# Minibinder design against a DUF721 domain-containing protein

The target is a DUF721 domain-containing protein from a Bacteroidota bacterium.

Target sequence: MSDIKPLGKVLEDLLQMYRLKSKVNEVNLTRDWEAIVGPLIAKKTEKIVLKNGVLHITISSAPLKQELRYSKDQILSLIEERFGKGYVTGLEVH

Starting binder: DIMTPSDKIIYILLDKMDYLSKRAEEIMKNPPSEETKKEYRIIAAQLKILVEMIAEIVEEEEN

Structure prediction before any mutation:
């Protein structure tokens, strides 16, 4: 095998083949969640799910739930800055 | 803690993949040699194994 193919392309192809991109993004978002939203919201976050490009966040505190909703555009911008365009397309708070 | 045990394992594997990808990029900055071609091939094989391990973990989570 004369493999001069860029490893970034090989890796992308493998992740696509195993349909892992959404799960990988979800794990990375979960790991970095506190850095993105701060310790207060992170502490009250019960669940993070990335489904069909939309980040679904379950928050146990009604005031913090509303704070996250009001900060939606800011959080999406921080995610884009950190991970790149198209990493998520929306955010829903439950 | 919102990370499941499986997510923590996946995170560790992803961190290793990131390290290997950066190593491969560093190798590609220099003219190719037989030693660097060999190292590049080893990294490619390691990345494939790591992806397959993640796929297996994800499959078990869904069952």
């Amino acid at each position: 095998m004369s493999d001069i193919k860029p490893l970034g392309k090989v890796l992308e192809d493998l992740l696509q083949m195993y349909r892992l991109k959404s799960k990988v993004n979800e794990v990375n978002l979960t790991r970095d969640w506190e850095a993105i939203v701060g310790p207060l919201i992170a502490k009250k976050t019960e669940k993070i799910v990335l489904k069909n490009g939309v980040l679904h966040i379950t928050i146990s505190s009604a005031p913090l739930k509303q704070e996250l909703r009001y900060s939606k555009d800011q959080i999406l911008s921080l995610i884009e800055e950190r991970f790149g365009k198209g990493y998520v397309t929306g955010l829903e708070v439950h | 803690d919102i990370m499941t045990p499986s997510d923590k394992i996946i995170y560790i594997l992803l961190d290793k993949m990131d390290y290997l990808s950066k190593r491969a990029e560093e190798i590609m900055k220099n003219p190719p040699s037989e030693e660097t071609k060999k190292e590049y091939r080893i990294i490619a094989a390691q990345l494939k194994i790591l992806v397959e391990m993640i796929a297996e973990i994800v499959e078990e989570e869904e069952n």

All structures here are computed, and every binding outcome is a prediction drawn from a modeled interface rather than a measurement.

Round 1. Ile10Leu changes a residue in the binder's first helix that rests against target Val27. With this substitution, binding is predicted to go down, so the starting design remains the current lead. Leu10 reaches target Lys23 as well as Val27, but binder Asp7, Lys48 and Val51 each lose a contact. The differently branched side chain may shift how the binder sits.

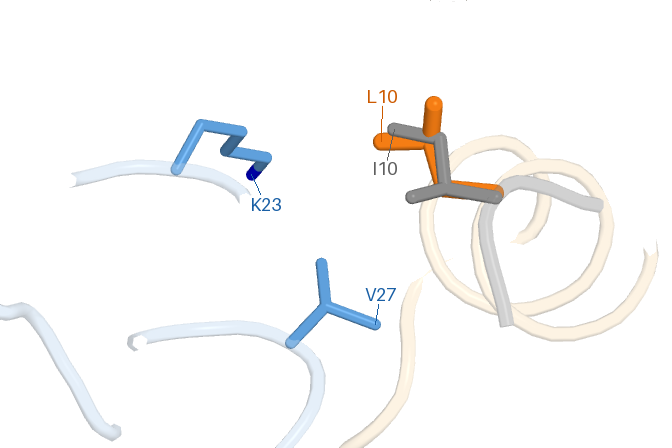
Ile10Leu beside target Lys23 and Val27, with the old side chain gray, the new one orange and target residues blue. These views use one predicted model apiece and draw its polar contacts as dashes; a bond that most other predictions lack is treated as absent in the text.

Round 2. Ser21Ile replaces a small polar residue in the first helix that only grazes target Leu11. The variant is predicted to perform better than the current lead and takes its place. Ile21 nestles against target Leu7 and Leu11, probably filling a hydrophobic space that serine left open.

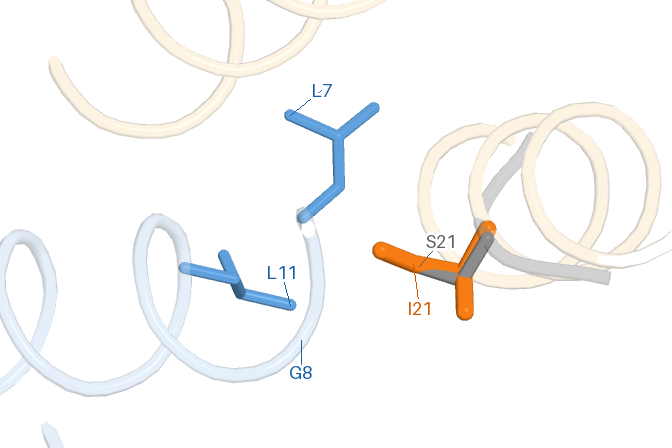
Ser21Ile with target Leu7, Gly8 and Leu11.

Round 3. Leu14Arg/Glu61Asp alters a leucine lying against target Val24 and Val27, and a second-helix glutamate that forms a salt bridge with target Lys23. After these substitutions, the binder is expected to hold on far more loosely than the current lead. Arg14 keeps only Val24, and the shorter Asp61 has no steady contact. Both the charge beside the valines and the broken salt bridge could contribute.

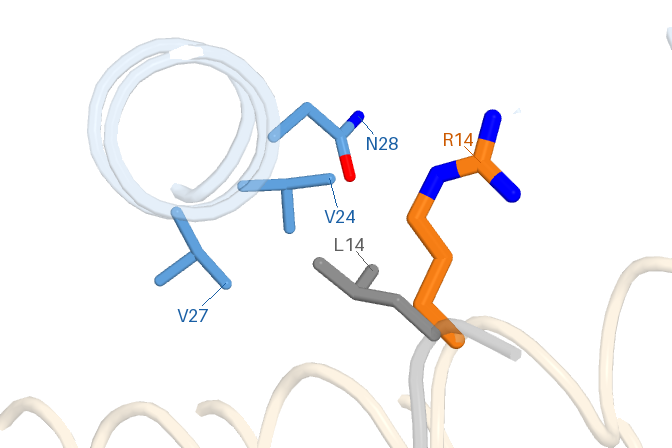
Leu14Arg with target Val24, Val27 and Asn28.

Round 4. Ile10Arg/Ala55Pro changes the isoleucine now touching target Lys23 and Val27, and a second-helix alanine tucked against target Tyr18 and Leu20. This form is predicted to grip much less tightly, and the current lead stays. Its position on the target is too uncertain to assign contacts. Arginine near Lys23 could be repelled, and proline could distort the helix.

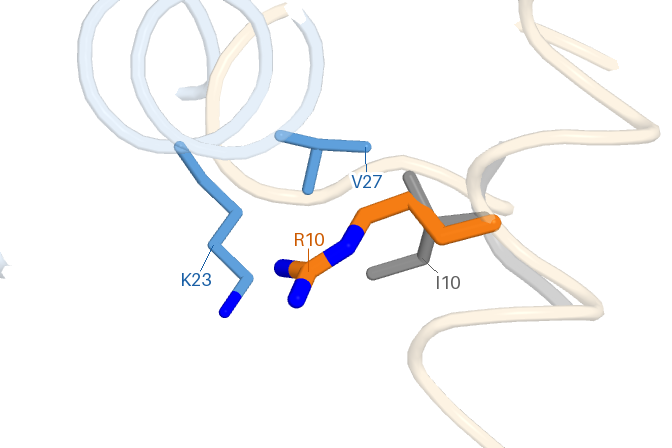
Ile10Arg with target Lys23 and Val27, the variant laid onto the earlier design's pose.

Round 5. Leu14Phe/Leu47Val changes the binder leucines that meet target Val24 and Val27 (position 14) and target Leu7 (position 47). If both are applied, predicted binding goes down, so neither is kept. Phe14 touches only Val24. Val47 meets target Leu7 and Leu11, but binder Ile43 loses Leu7 and Val51 loses target Leu15. Side-chain shape seems to matter as well as hydrophobicity, though the two effects cannot be separated.

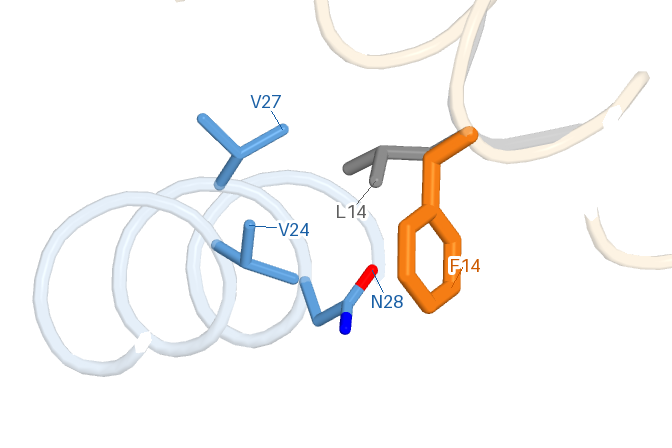
Leu14Phe with target Val24, Val27 and Asn28.

Round 6. Tyr11Leu/Met28Leu replaces two first-helix residues, a tyrosine leaning on target Arg31 and a methionine with no steady target contact. The variant performs better in the prediction and becomes the current lead. Binder Leu11 touches both Val27 and Arg31, while Leu28 makes no lasting contact. Binder Met3 gains Arg31 and Ala44 gains target Leu7, although binder Leu14 loses Val27. The compact leucine may fit better between Val27 and the arginine's hydrocarbon stem, but neither substitution is tested alone.

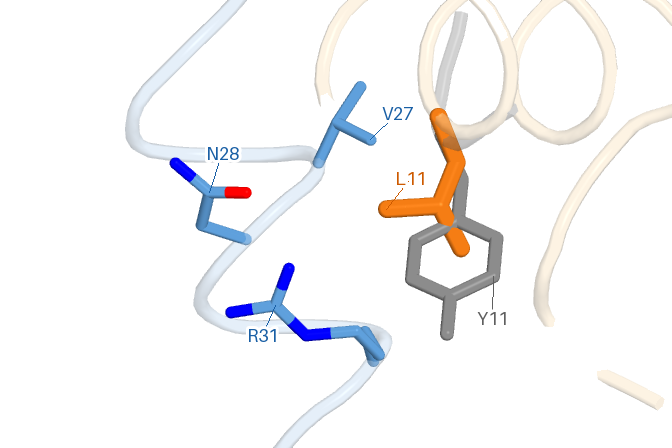
Tyr11Leu with target Val27, Asn28 and Arg31.

Round 7. Ala24Leu/Glu61Gln changes a first-helix alanine touching target Leu7 and the glutamate paired with target Lys23. The binder's modeled hold becomes far looser, and the pair is dropped. Leu24 has no steady contact, and binder Tyr40 loses both its packing against Leu7 and its hydrogen bond to that residue's backbone. Gln61 offers Lys23 only a neutral hydrogen bond. Crowding near Leu7 and the lost charge pair are both plausible causes.

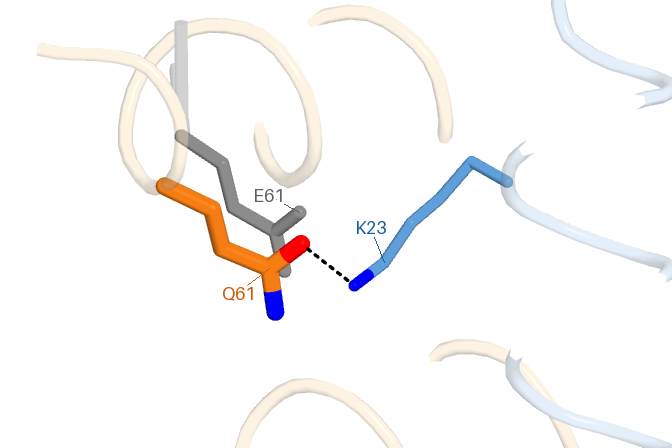
Glu61Gln with target Lys23.

Round 8. Ile10Val/Leu47Phe shrinks the residue against target Lys23 and Val27 and enlarges one against target Leu7. This form is expected to grip much less tightly and is set aside. Val10 retains only Val27. Phe47 spreads across target Leu7, Val10 and Leu11, but binder Ile21 loses Leu11, and Tyr40 and Ile43 lose their packing against Leu7. The ring may be displacing its neighbors, with the smaller valine possibly adding to the cost.

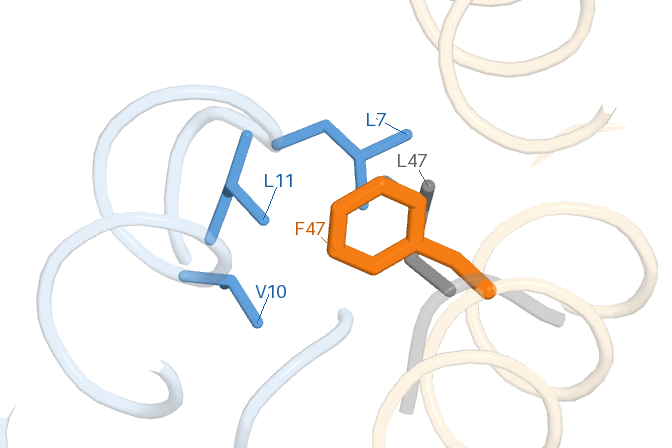
Leu47Phe with target Leu7, Val10 and Leu11.

Round 9. Asp7Met/Ile43Leu replaces a first-helix aspartate that touches target Val27 and forms a salt bridge with Lys23, while lying near the like-charged Glu26. It also changes a second-helix isoleucine against target Leu7. With both applied, predicted binding goes up, giving a new current lead. Met7 lies along target Glu26, Val27 and Thr30, while Leu43 only brushes Leu7. Binder Ile21, Leu28 and Leu47 gain target Gly8, Ile4 and Val10 respectively, though a few other contacts fade. Less repulsion and more nonpolar contact may outweigh the lost salt bridge, but Leu43 could share the credit.

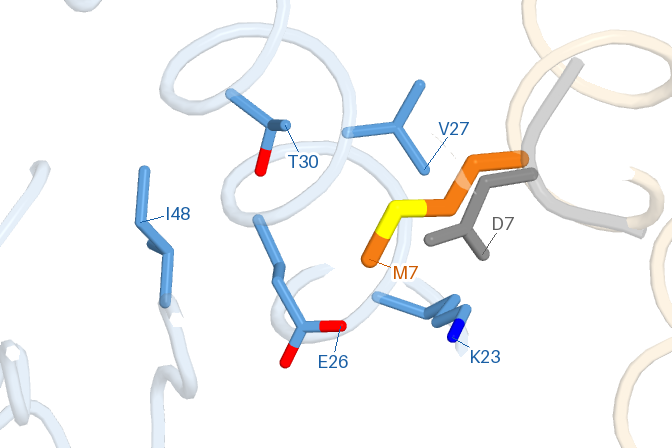
Asp7Met with target Lys23, Glu26, Val27, Thr30 and Ile48.

Round 10. Tyr40Leu/Val58Thr changes two second-helix residues. The tyrosine touches target Ile4 and Leu7 and hydrogen-bonds to the backbone of Lys5, and the valine meets target Leu20 and Lys23. The variant is predicted to perform far worse than the current lead and is discarded. Leu40 has no steady contact, while Thr58 keeps both partners. The cost could come from losing the ring, from placing a hydroxyl beside Leu20, or from both.

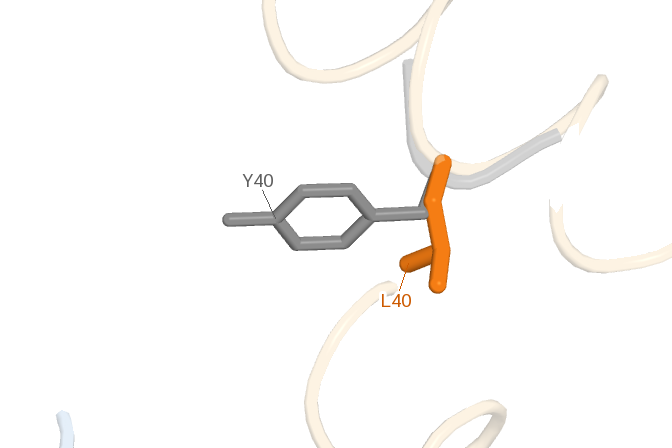
Tyr40Leu, with the old binder laid onto the new pose and no target residue close enough to be drawn.

Round 11. Ile2Leu/Tyr40His changes that tyrosine and a residue in the binder's N-terminal loop touching target Thr30, Thr45, Glu46 and Ile48. The binder is expected to hold on about as tightly as the current lead, which stays. Leu2 loses Thr30, His40 keeps only Ile4, and binder Met3, Met7 and Ile21 each shed a contact. The tyrosine's hydrogen bond and its contact with Leu7 therefore appear dispensable.

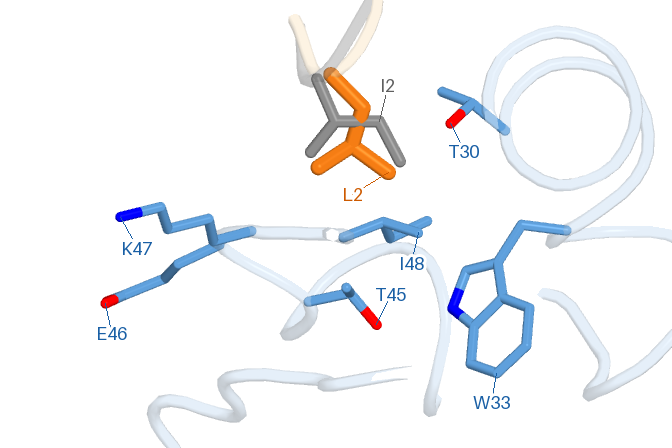
Ile2Leu from the paired variant, with target Thr30, Trp33, Thr45, Glu46, Lys47 and Ile48.

Round 12. Ile2Leu is applied alone to the residue that meets target Thr30 and the stretch from Thr45 to Ile48. This form grips about as tightly in the model and is not adopted. Leu2 again loses Thr30, and binder Met3 loses Arg31. The retained contacts with Thr45, Glu46 and Ile48 seem sufficient.

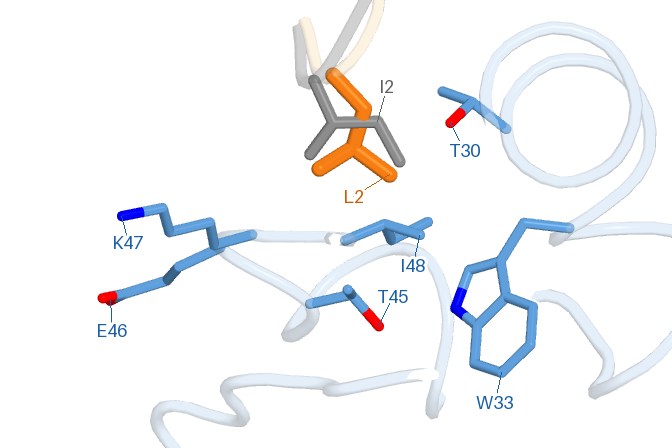
Ile2Leu alone, with target Thr30, Trp33, Thr45, Glu46, Lys47 and Ile48.

Round 13. Ile42Ser replaces a second-helix residue with no steady target contact. Binding is predicted to stay flat, and the current lead is unchanged. Serine makes no contact either, which probably explains why size and polarity matter little here.

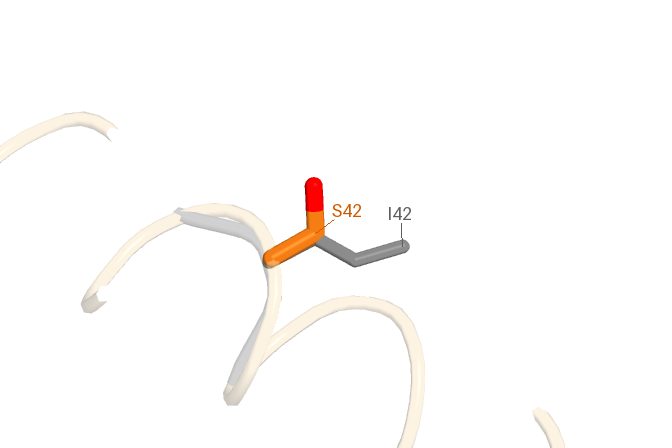
Ile42Ser, with no target residue close enough to be drawn.

Round 14. Tyr40His/Ile49Thr changes the tyrosine beside target Ile4, Lys5 and Leu7, and a second-helix isoleucine with no lasting contact. Predicted performance is on par with the current lead, so neither is carried forward. His40 again touches only Ile4, and Thr49 stays clear of the target. As in round 11, a smaller ring against Ile4 seems adequate.

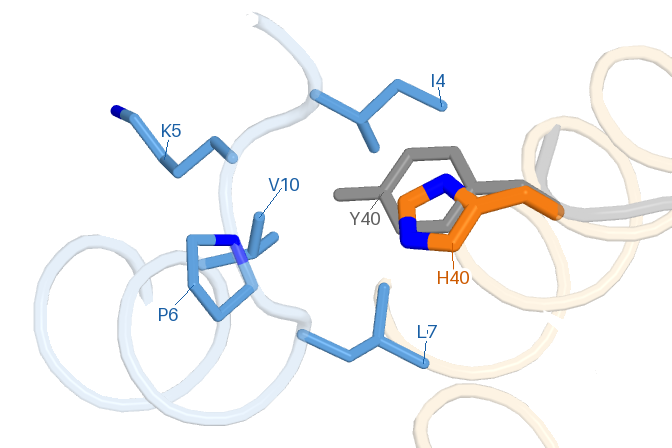
Tyr40His with target Ile4, Lys5, Pro6, Leu7 and Val10.

Round 15. Leu11Pro/Lys48Ala replaces the binder leucine against target Val27 and Arg31, and a second-helix lysine lying along target Leu14. Afterwards the binder is expected to hold on more loosely, and the current lead stands. Pro11 keeps both partners and binder Asp15 gains a salt bridge with Arg31, but Ala48 hardly reaches target Leu14. Binder Ile2 loses Thr45 and Ile48, and Met7 loses Glu26. Proline may disturb the first helix and the loop before it, while alanine lacks lysine's long nonpolar stem.

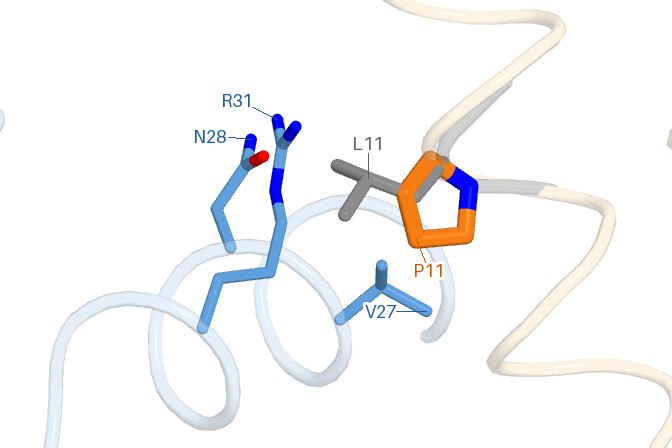
Leu11Pro with target Val27, Asn28 and Arg31.

Round 16. Ile21Trp/Ala44Met enlarges the isoleucine against target Leu7, Gly8 and Leu11, and a second-helix alanine that just grazes Leu7. This form is predicted to grip far less tightly and is not kept. Trp21 retains all those partners and Met44 meets Leu7, but binder Met17 loses target Leu11, and Leu47 loses target Leu7 and Val10. Together, the larger side chains probably overfill the space.

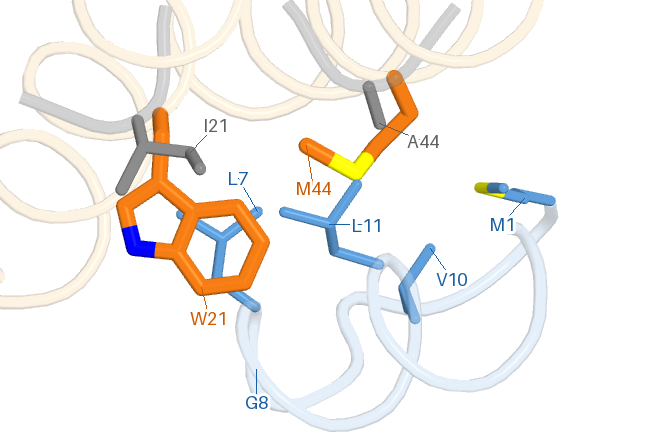
Ile21Trp/Ala44Met with target Met1, Leu7, Gly8, Val10 and Leu11.

Round 17. Met17Ile/Lys38Ala changes a first-helix methionine touching target Leu11 and a second-helix lysine with no steady contact. With both applied, predicted binding stays flat, and the current lead is retained. Ile17 still meets target Leu11 and Ala38 makes no contact, while binder Ile21 loses Gly8 and Leu28 loses Ile4. Either hydrophobic side chain appears to serve at position 17.

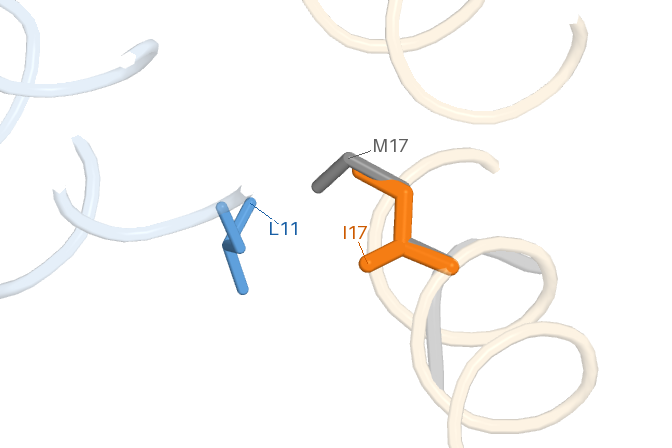
Met17Ile with target Leu11.

The best design overall comes from round 9 and carries Asp7Met/Tyr11Leu/Ser21Ile/Met28Leu/Ile43Leu. It is predicted to bind far better than the starting design, and its interface is modeled with confidence.

Final binder: DIMTPSMKIILILLDKMDYLIKRAEEILKNPPSEETKKEYRILAAQLKILVEMIAEIVEEEEN

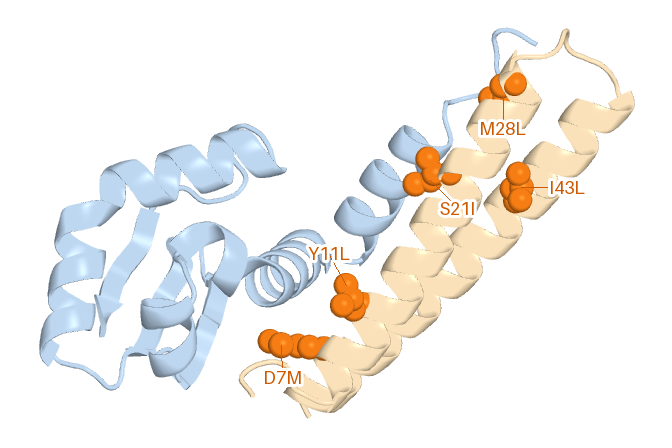
The final complex, with the target pale blue, the binder pale orange and the side chains that differ from the start as orange spheres.

The predictions favor a largely hydrophobic binder face with medium-sized side chains. Around target Leu7, Val10 and Leu11, that means isoleucine at binder position 21, leucine at 47, methionine or isoleucine at 17, and a small alanine at 24. Tyrosine or histidine at 40 covers target Ile4. Along the target helix from Lys23 to Arg31, the favored binder residues are Met7, Ile10, Leu11 and Leu14, with isoleucine or leucine at position 2 reaching the nearby strand. Binder Lys48, Val51, Glu52, Ile54, Ala55 and Val58 cover target Leu14, Tyr18 and Leu20, and Glu61 pairs with target Lys23.

The predictions disfavor added bulk around target Leu7, arginine at binder position 10 or 14, proline within the helices, and shortening or neutralizing Glu61. These cautions all come from paired substitutions, so the individual costs remain uncertain. Binder positions 38, 42 and 49 make no steady target contact and tolerate the substitutions tried.